Q: What surface of the target does this nanobody cover?

A: It covers a mostly helical face of a DUF2383 domain-containing protein from Arcticibacter, along with a neighbouring loop. Every structure and outcome discussed here comes from computation, not from experimental measurement.

Q: Here is the target sequence: MILQMNNDETSKELSAIEKLLSYSLEEVSIFDKLAEDKTSGKFRSTFARYSFLREQHAMSIKFYLRSRGLCLKKVSEGLTKQNGHSWKELKAALERSDYDAIARITGQAADTTVTLYEDALKNALTTDASMYKMLSEHLQQIRKMNTYAS

And here is the starting nanobody: EVQLVESGGGLVQPGGSLRLSCAASGRISSLGDMGWYRQAPGKGRELVAGIIVRSGYPGYADSVKGRFTISRDNAKNTLYLQMNSLRPEDTAVYYCAFWGFNSVVDGADGTDYWGQGTLVTVSS

Backbone model:
């Protein structure tokens, strides 16, 4: 398949996919840790399933990018600096069994994920059919999972 | 620190099979992925297959789908590539790789490891 992009769309697509991948990797790490934490209680299995799903999505994105020779230098910097406050709040809510706060925080995290996918899909829509299909399938799976978590 | 050592390369006729092994010495992070690249003479590295370390979820390049199978034995800390229906175009040095959790492109952040490679020659 021949990739056909203009410079502005290519630049936006890489920026959107970088943000999506960075946030996805943060989700994998944080929910893996929460799944191992006894204070997560009844949410441990849900957190584990979500962490595994998001890791599969992140790997698919990485494989796609590696196959195209694209370099994304800044992904490693995003895991704790951008979202650490929100994850500390979730952990505190779990420790005190504040189910209203848990629902609100996990809902906000889900909205962030959906927004990042929608931004990446918008940028890929006219320029990269394979990426569009891959990201659409990820988003469909996430929405099904988030329905159960909320 | 992790060292990766490939084995199982050799000379094989078209249509033949080989199984490559990659023994890891040291601790492999549960978060990350492993895989195989190959490099034919005078060409860049081509991603062949990858696998998520903790789940075993695999991915393949289109050129090898249906012919190659990646797998990992967690207890032996060993990655495998079963290569069936080999073609002359599969001739290359095959490298085992580990990509750290934050790595996106090989060598991009210095958390990647790869081995010395093992030569596969597919020829009559």
């Amino acid at each position: 398949m021949i990739l056909q992009m203009n410079n502005d769309e290519t630049s936006k697509e890489l920026s959107a996919i970088e943000k999506l991948l960075s946030y996805s990797l943060e989700e994998v790490s944080i929910f893996d840790k929460l799944a191992e934490d006894k204070t997560s209680g009844k949410f441990r299995s849900t957190f584990a399933r979500y962490s595994f799903l998001r890791e599969q999505h992140a790997m698919s994105i990485k494989f796609y990018l590696r196959s195209r020779g694209l370099c994304l230098k800044k992904v490693s910097e995003g895991l704790t600096k951008q979202n650490g406050h929100s994850w500390k709040e979730l952990k505190a809510a779990l420790e005190r069994s504040d189910y209203d706060a848990i629902a609100r925080i996990t809902g906000q995290a889900a909205d962030t994920t959906v927004t990042l996918y929608e931004d990446a899909l918008k940028n890929a829509l006219t320029t990269d059919a394979s990426m569009y299909k891959m990201l659409s399938e990820h988003l469909q799976q996430i929405r099904k999972m988030n329905t159960y978590a909320s | 620190e992790v060292q990766l050592v490939e084995s199982g390369g050799g000379l094989v006729q078209p249509g033949g099979s080989l199984r490559l092994s990659c023994a890891a010495s040291g601790r492999i992070s549960s978060l990350g992925d492993m895989g195989w690249y190959r490099q034919a003479p005078g060409k860049g590295r081509e991603l062949v297959a990858g696998i998520i370390v903790r789940s075993g979820y695999p991915g393949y390049a289109d050129s090898v789908k249906g012919r190659f199978t990646i797998s990992r034995d967690n207890a032996k800390n060993t990655l495998y590539l079963q290569m069936n229906s080999l073609r002359p175009e599969d001739t290359a040095v095959y490298y085992c790789a580990f990509w750290g959790f934050n790595s996106v492109v090989d060598g991009a952040d210095g958390t990647d490891y790869w081995g010395q490679g093992t030569l596969v020659t597919v020829s009559s």

With residues numbered sequentially along each chain, not by an antibody scheme, where do the two meet?

A: The binder's CDR2 lies along target residues S51 to M59, while CDR1 pairs with the target's K62 and R66. CDR3 reaches target L25, V28, S29, R66 and S76, and the binder's framework residue L47 rests against target F63.

Q: What happens with P to W at position 58 of the binder?

A: This CDR2 proline only grazes target M59. The variant ranks far lower than the start, and no reliable pose emerges. So light a contact hardly explains the loss; the proline may shape the loop, or tryptophan may not fit.

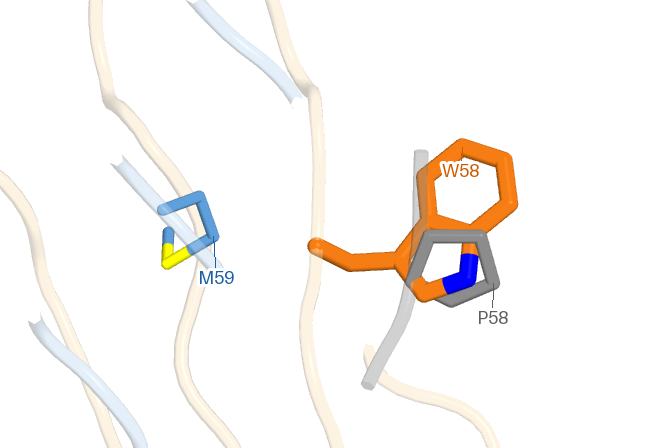
P to W at position 58 beside target M59, with the old side chain gray, the new one orange and the target's residues blue. The close-ups each come from a single predicted structure, whose polar contacts are dashed; the text counts only contacts that most of the models share.

Q: And R to N at position 54?

A: In CDR2, R54 forms salt bridges with target D32 and E55, hydrogen bonds to the side chain and backbone of S51, and lies against F52 and E55. The edit is predicted to impair binding severely, leaving the nanobody's placement uncertain. Short, neutral asparagine probably cannot replace arginine's reach and charge at this acidic patch.

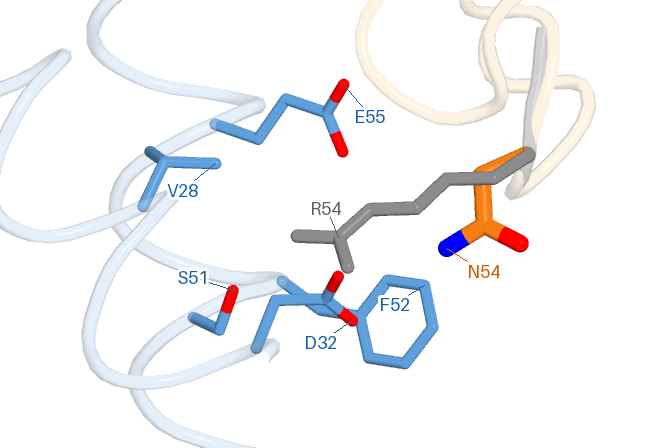
R to N at position 54, laid onto the earlier pose, with target D32, S51, F52 and E55.

Q: How about G to Y at position 59?

A: This CDR2 glycine brushes target M59 and F63. The ranking is essentially unchanged, so the start remains the current lead. Tyrosine lies against target M59, S60 and F63, with hydrogen bonds to the S60 side chain and the Q56 and S60 backbones. Elsewhere the binder gains contacts with target M59 and K62, but its D33 loses the salt bridge to K62, which may cancel the gains.

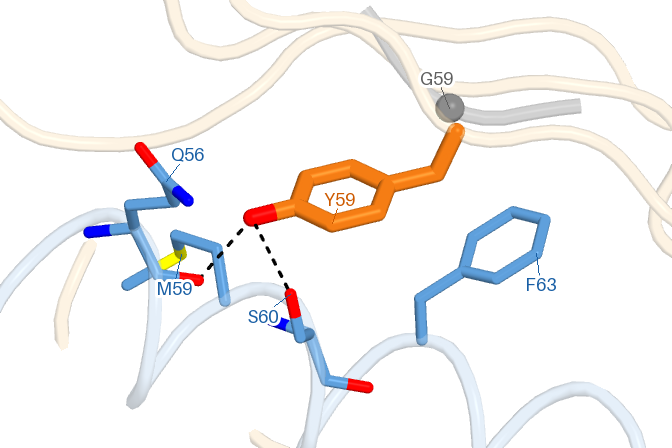
G to Y at position 59, with target Q56, M59, S60 and F63.

Q: What does D to S at position 33 do?

A: D33, in CDR1, makes salt bridges with target K62 and R66. With serine, the modelled interface deteriorates sharply. The pose shifts and serine only skims target M59. New hydrogen bonds from CDR3 to K62 and R66 apparently cannot make up for the missing negative charge.

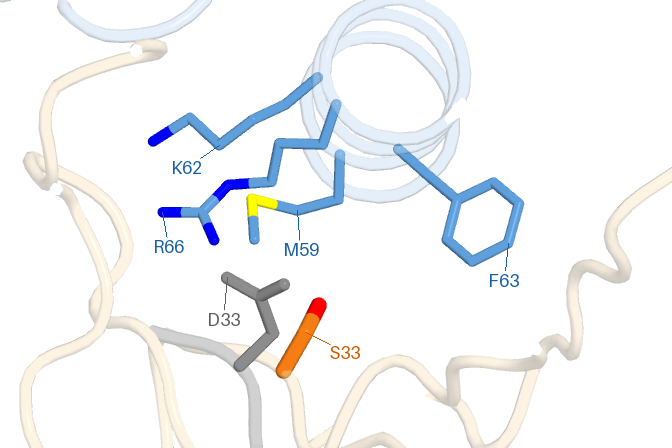
D to S at position 33, with target M59, K62, F63 and R66.

Q: And F to P at position 101?

A: This CDR3 ring sits against target L25, V28 and S29. The variant underperforms badly in silico. Proline finds no lasting contact, the pose moves, and the binder's I52 and R54 lose some of their contacts. The ring probably anchors CDR3 on a hydrophobic patch, though proline may also distort the loop.

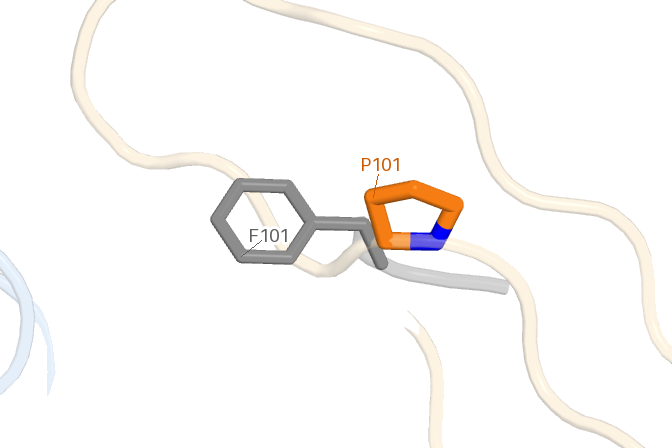
F to P at position 101, with the old binder laid onto the new pose and no target residues drawn.

Q: What about V to I at position 104?

A: V104, also in CDR3, lightly touches target L72. The variant ranks about level, and the edit is not kept. Isoleucine meets target L21, L65, L72 and V75, and its backbone hydrogen bonds to R66. These added contacts do not explain the flat result.

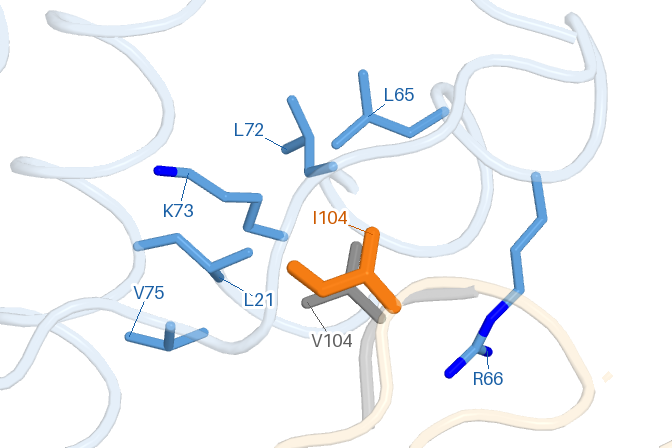
V to I at position 104, with target L21, L65, R66, L72 and V75.

Q: How does S to Y at position 30 fare?

A: This CDR1 serine has no consistent contact with the target. Tyrosine is predicted to improve binding, and the variant becomes the current lead. The new side chain just reaches target D32. Its length may help at the rim of the interface, but so faint a contact is an incomplete explanation.

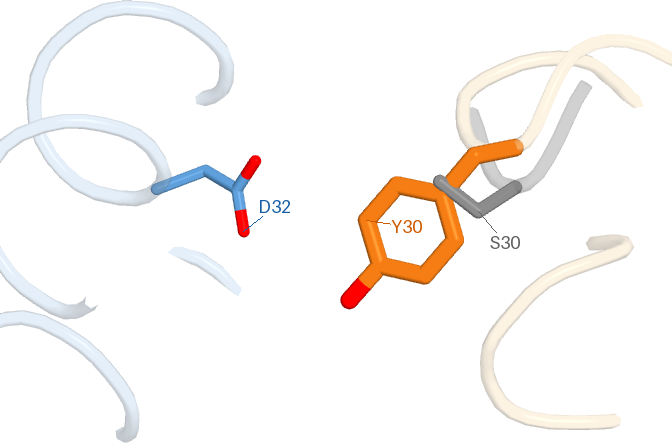
S to Y at position 30, with target D32.

Q: With Y30 carried forward, what about I to V at position 52?

A: I52, in CDR2, rests on target E55, Q56 and M59. Predicted binding holds roughly steady, and the current lead keeps isoleucine. Valine retains E55 and M59 but gives up Q56, suggesting that this particular contact matters little.

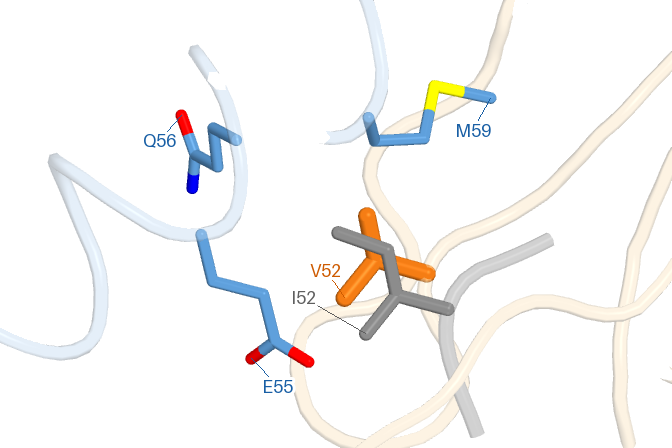
I to V at position 52, with target E55, Q56 and M59.

Q: And Y to P at position 57?

A: This CDR2 tyrosine leans on target Q56. The variant ranks far below the current lead and has no dependable pose. Proline removes the ring and restricts the backbone, and either change could be responsible.

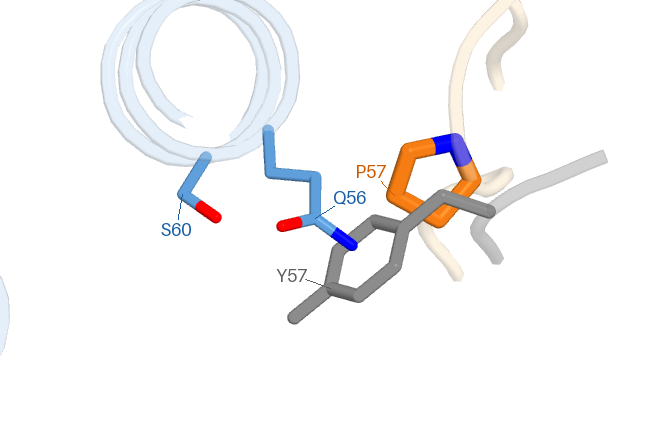
Y to P at position 57, with target Q56 and S60.

Q: What comes of S to P at position 55?

A: S55, in the same loop, sits against target F52. Predicted binding is greatly impaired, and the complex cannot be placed with confidence. The loop may need a backbone shape or an amide hydrogen that proline cannot supply.

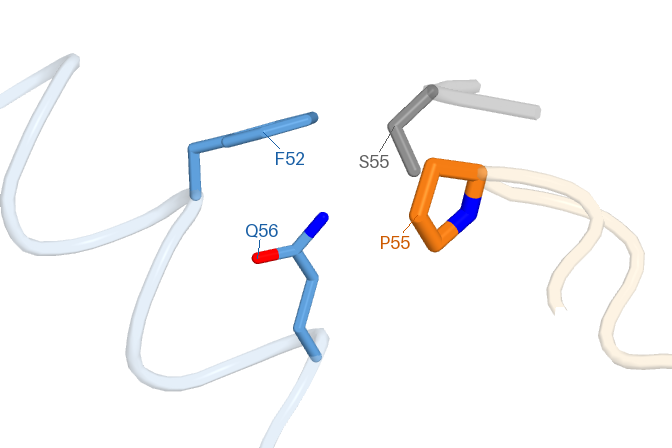
S to P at position 55, with target F52 and Q56.

Q: How about D to Y at position 33?

A: In the current lead, D33 forms a salt bridge with target R66. The variant underperforms in silico by a wide margin. Tyrosine settles against target M59, while the binder's D106 pairs with R66 and its S103 backbone bonds to K62. Since both a small and a large neutral residue do poorly, the charge at position 33 probably matters.

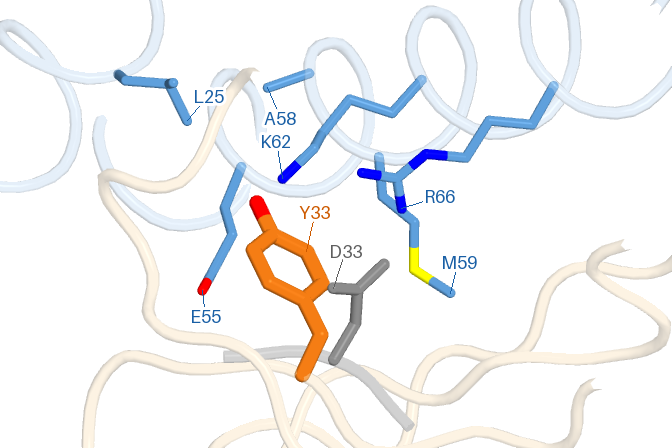
D to Y at position 33, with target residues including M59, K62 and R66.

Q: And G to T at position 32?

A: This CDR1 glycine makes only glancing contact with target E55. The modelled interface deteriorates greatly, with no trustworthy pose. The contact does not account for that; a branched side chain may crowd the site or disfavor a bend that glycine allows.

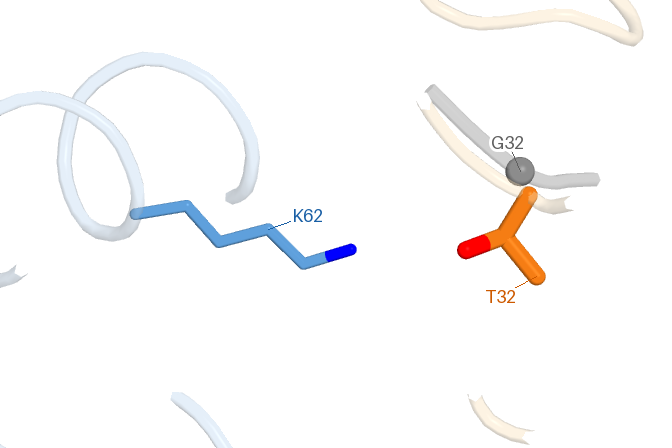
G to T at position 32, with target K62.

Q: What does W to H at position 99 do?

A: This CDR3 tryptophan lies against target R66. The variant outperforms the current lead in silico and replaces it. Histidine keeps the R66 contact, while the binder's D33 now touches target M59 and its S103 backbone hydrogen bonds to K62. The smaller ring may let nearby residues settle more closely.

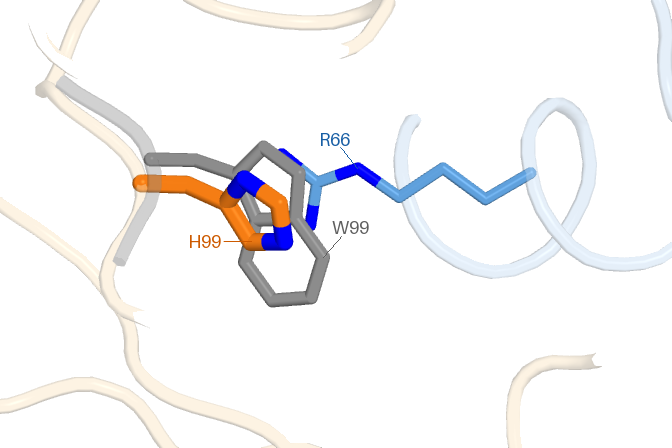
W to H at position 99, with target R66.

Q: On top of Y30 and H99, what about G to V at position 59?

A: The glycine now only grazes target F63. The modelled interface improves, so valine joins the current lead. It presses against F63, although the bond from binder S103 to target K62 disappears. A compact hydrophobic group may fill this gap with less disturbance than tyrosine, though the two edits are made in different backgrounds.

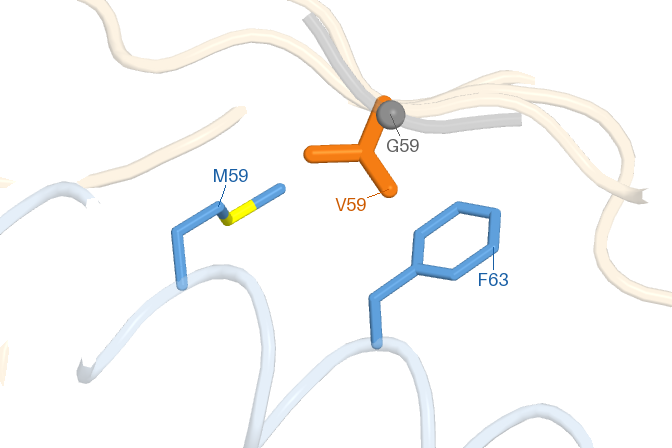
G to V at position 59, with target M59 and F63.

Q: And R to Y at position 54?

A: R54 still pairs with target D32 and E55, bonds to S51 and lies against F52. The variant ranks far lower, with no convincing pose, and is dropped. Like asparagine, tyrosine is neutral, which suggests that bulk cannot stand in for arginine's charge and hydrogen bonding.

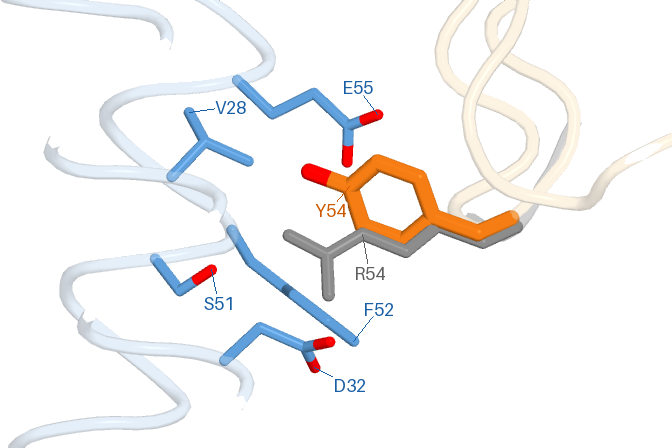
R to Y at position 54, laid onto the earlier pose, with target D32, S51, F52 and E55.

Q: Which design is best overall?

A: It combines S to Y at position 30, W to H at position 99 and G to V at position 59. Its sequence is: EVQLVESGGGLVQPGGSLRLSCAASGRISYLGDMGWYRQAPGKGRELVAGIIVRSGYPVYADSVKGRFTISRDNAKNTLYLQMNSLRPEDTAVYYCAFHGFNSVVDGADGTDYWGQGTLVTVSS

It ranks far higher than the start, and its interface is predicted with confidence. In this model, the binder's Y30 hydrogen bonds to target D32, and its D33 pairs with both K62 and R66. CDR3 adds backbone hydrogen bonds to those basic residues, while its V104 meets target L21, L65 and L72.

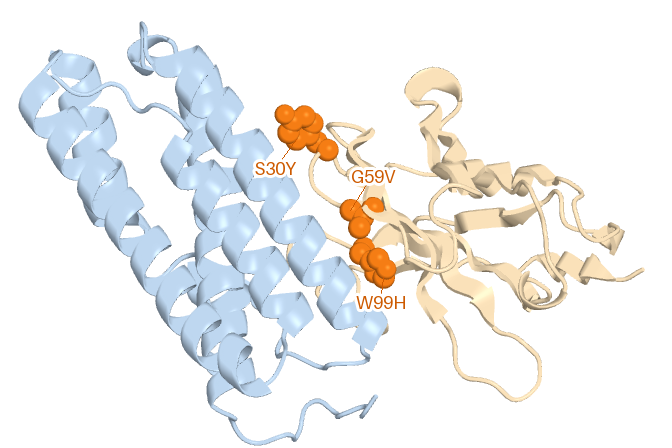
The whole final complex, with the target pale blue, the binder pale orange and the side chains that differ from the start as orange spheres.

Q: So what does this target want from a binder?

A: The predictions favor two charged anchors: arginine at binder position 54 for target D32 and E55, and aspartate at 33 for target K62 and R66. Around them, they favor phenylalanine at 101 against target L25 and V28, compact valine at 59 against F63, histidine over tryptophan at 99 beside R66, and tyrosine at 30 reaching D32. Binder positions 52 and 104 accept either valine or isoleucine.

They disfavor neutralizing either anchor, putting proline at 55, 57 or 101, and replacing the binder's G32 with threonine or P58 with tryptophan. Extra contacts alone do not ensure better predicted binding, so the favored additions are those that leave the charge pairs and loop shapes intact.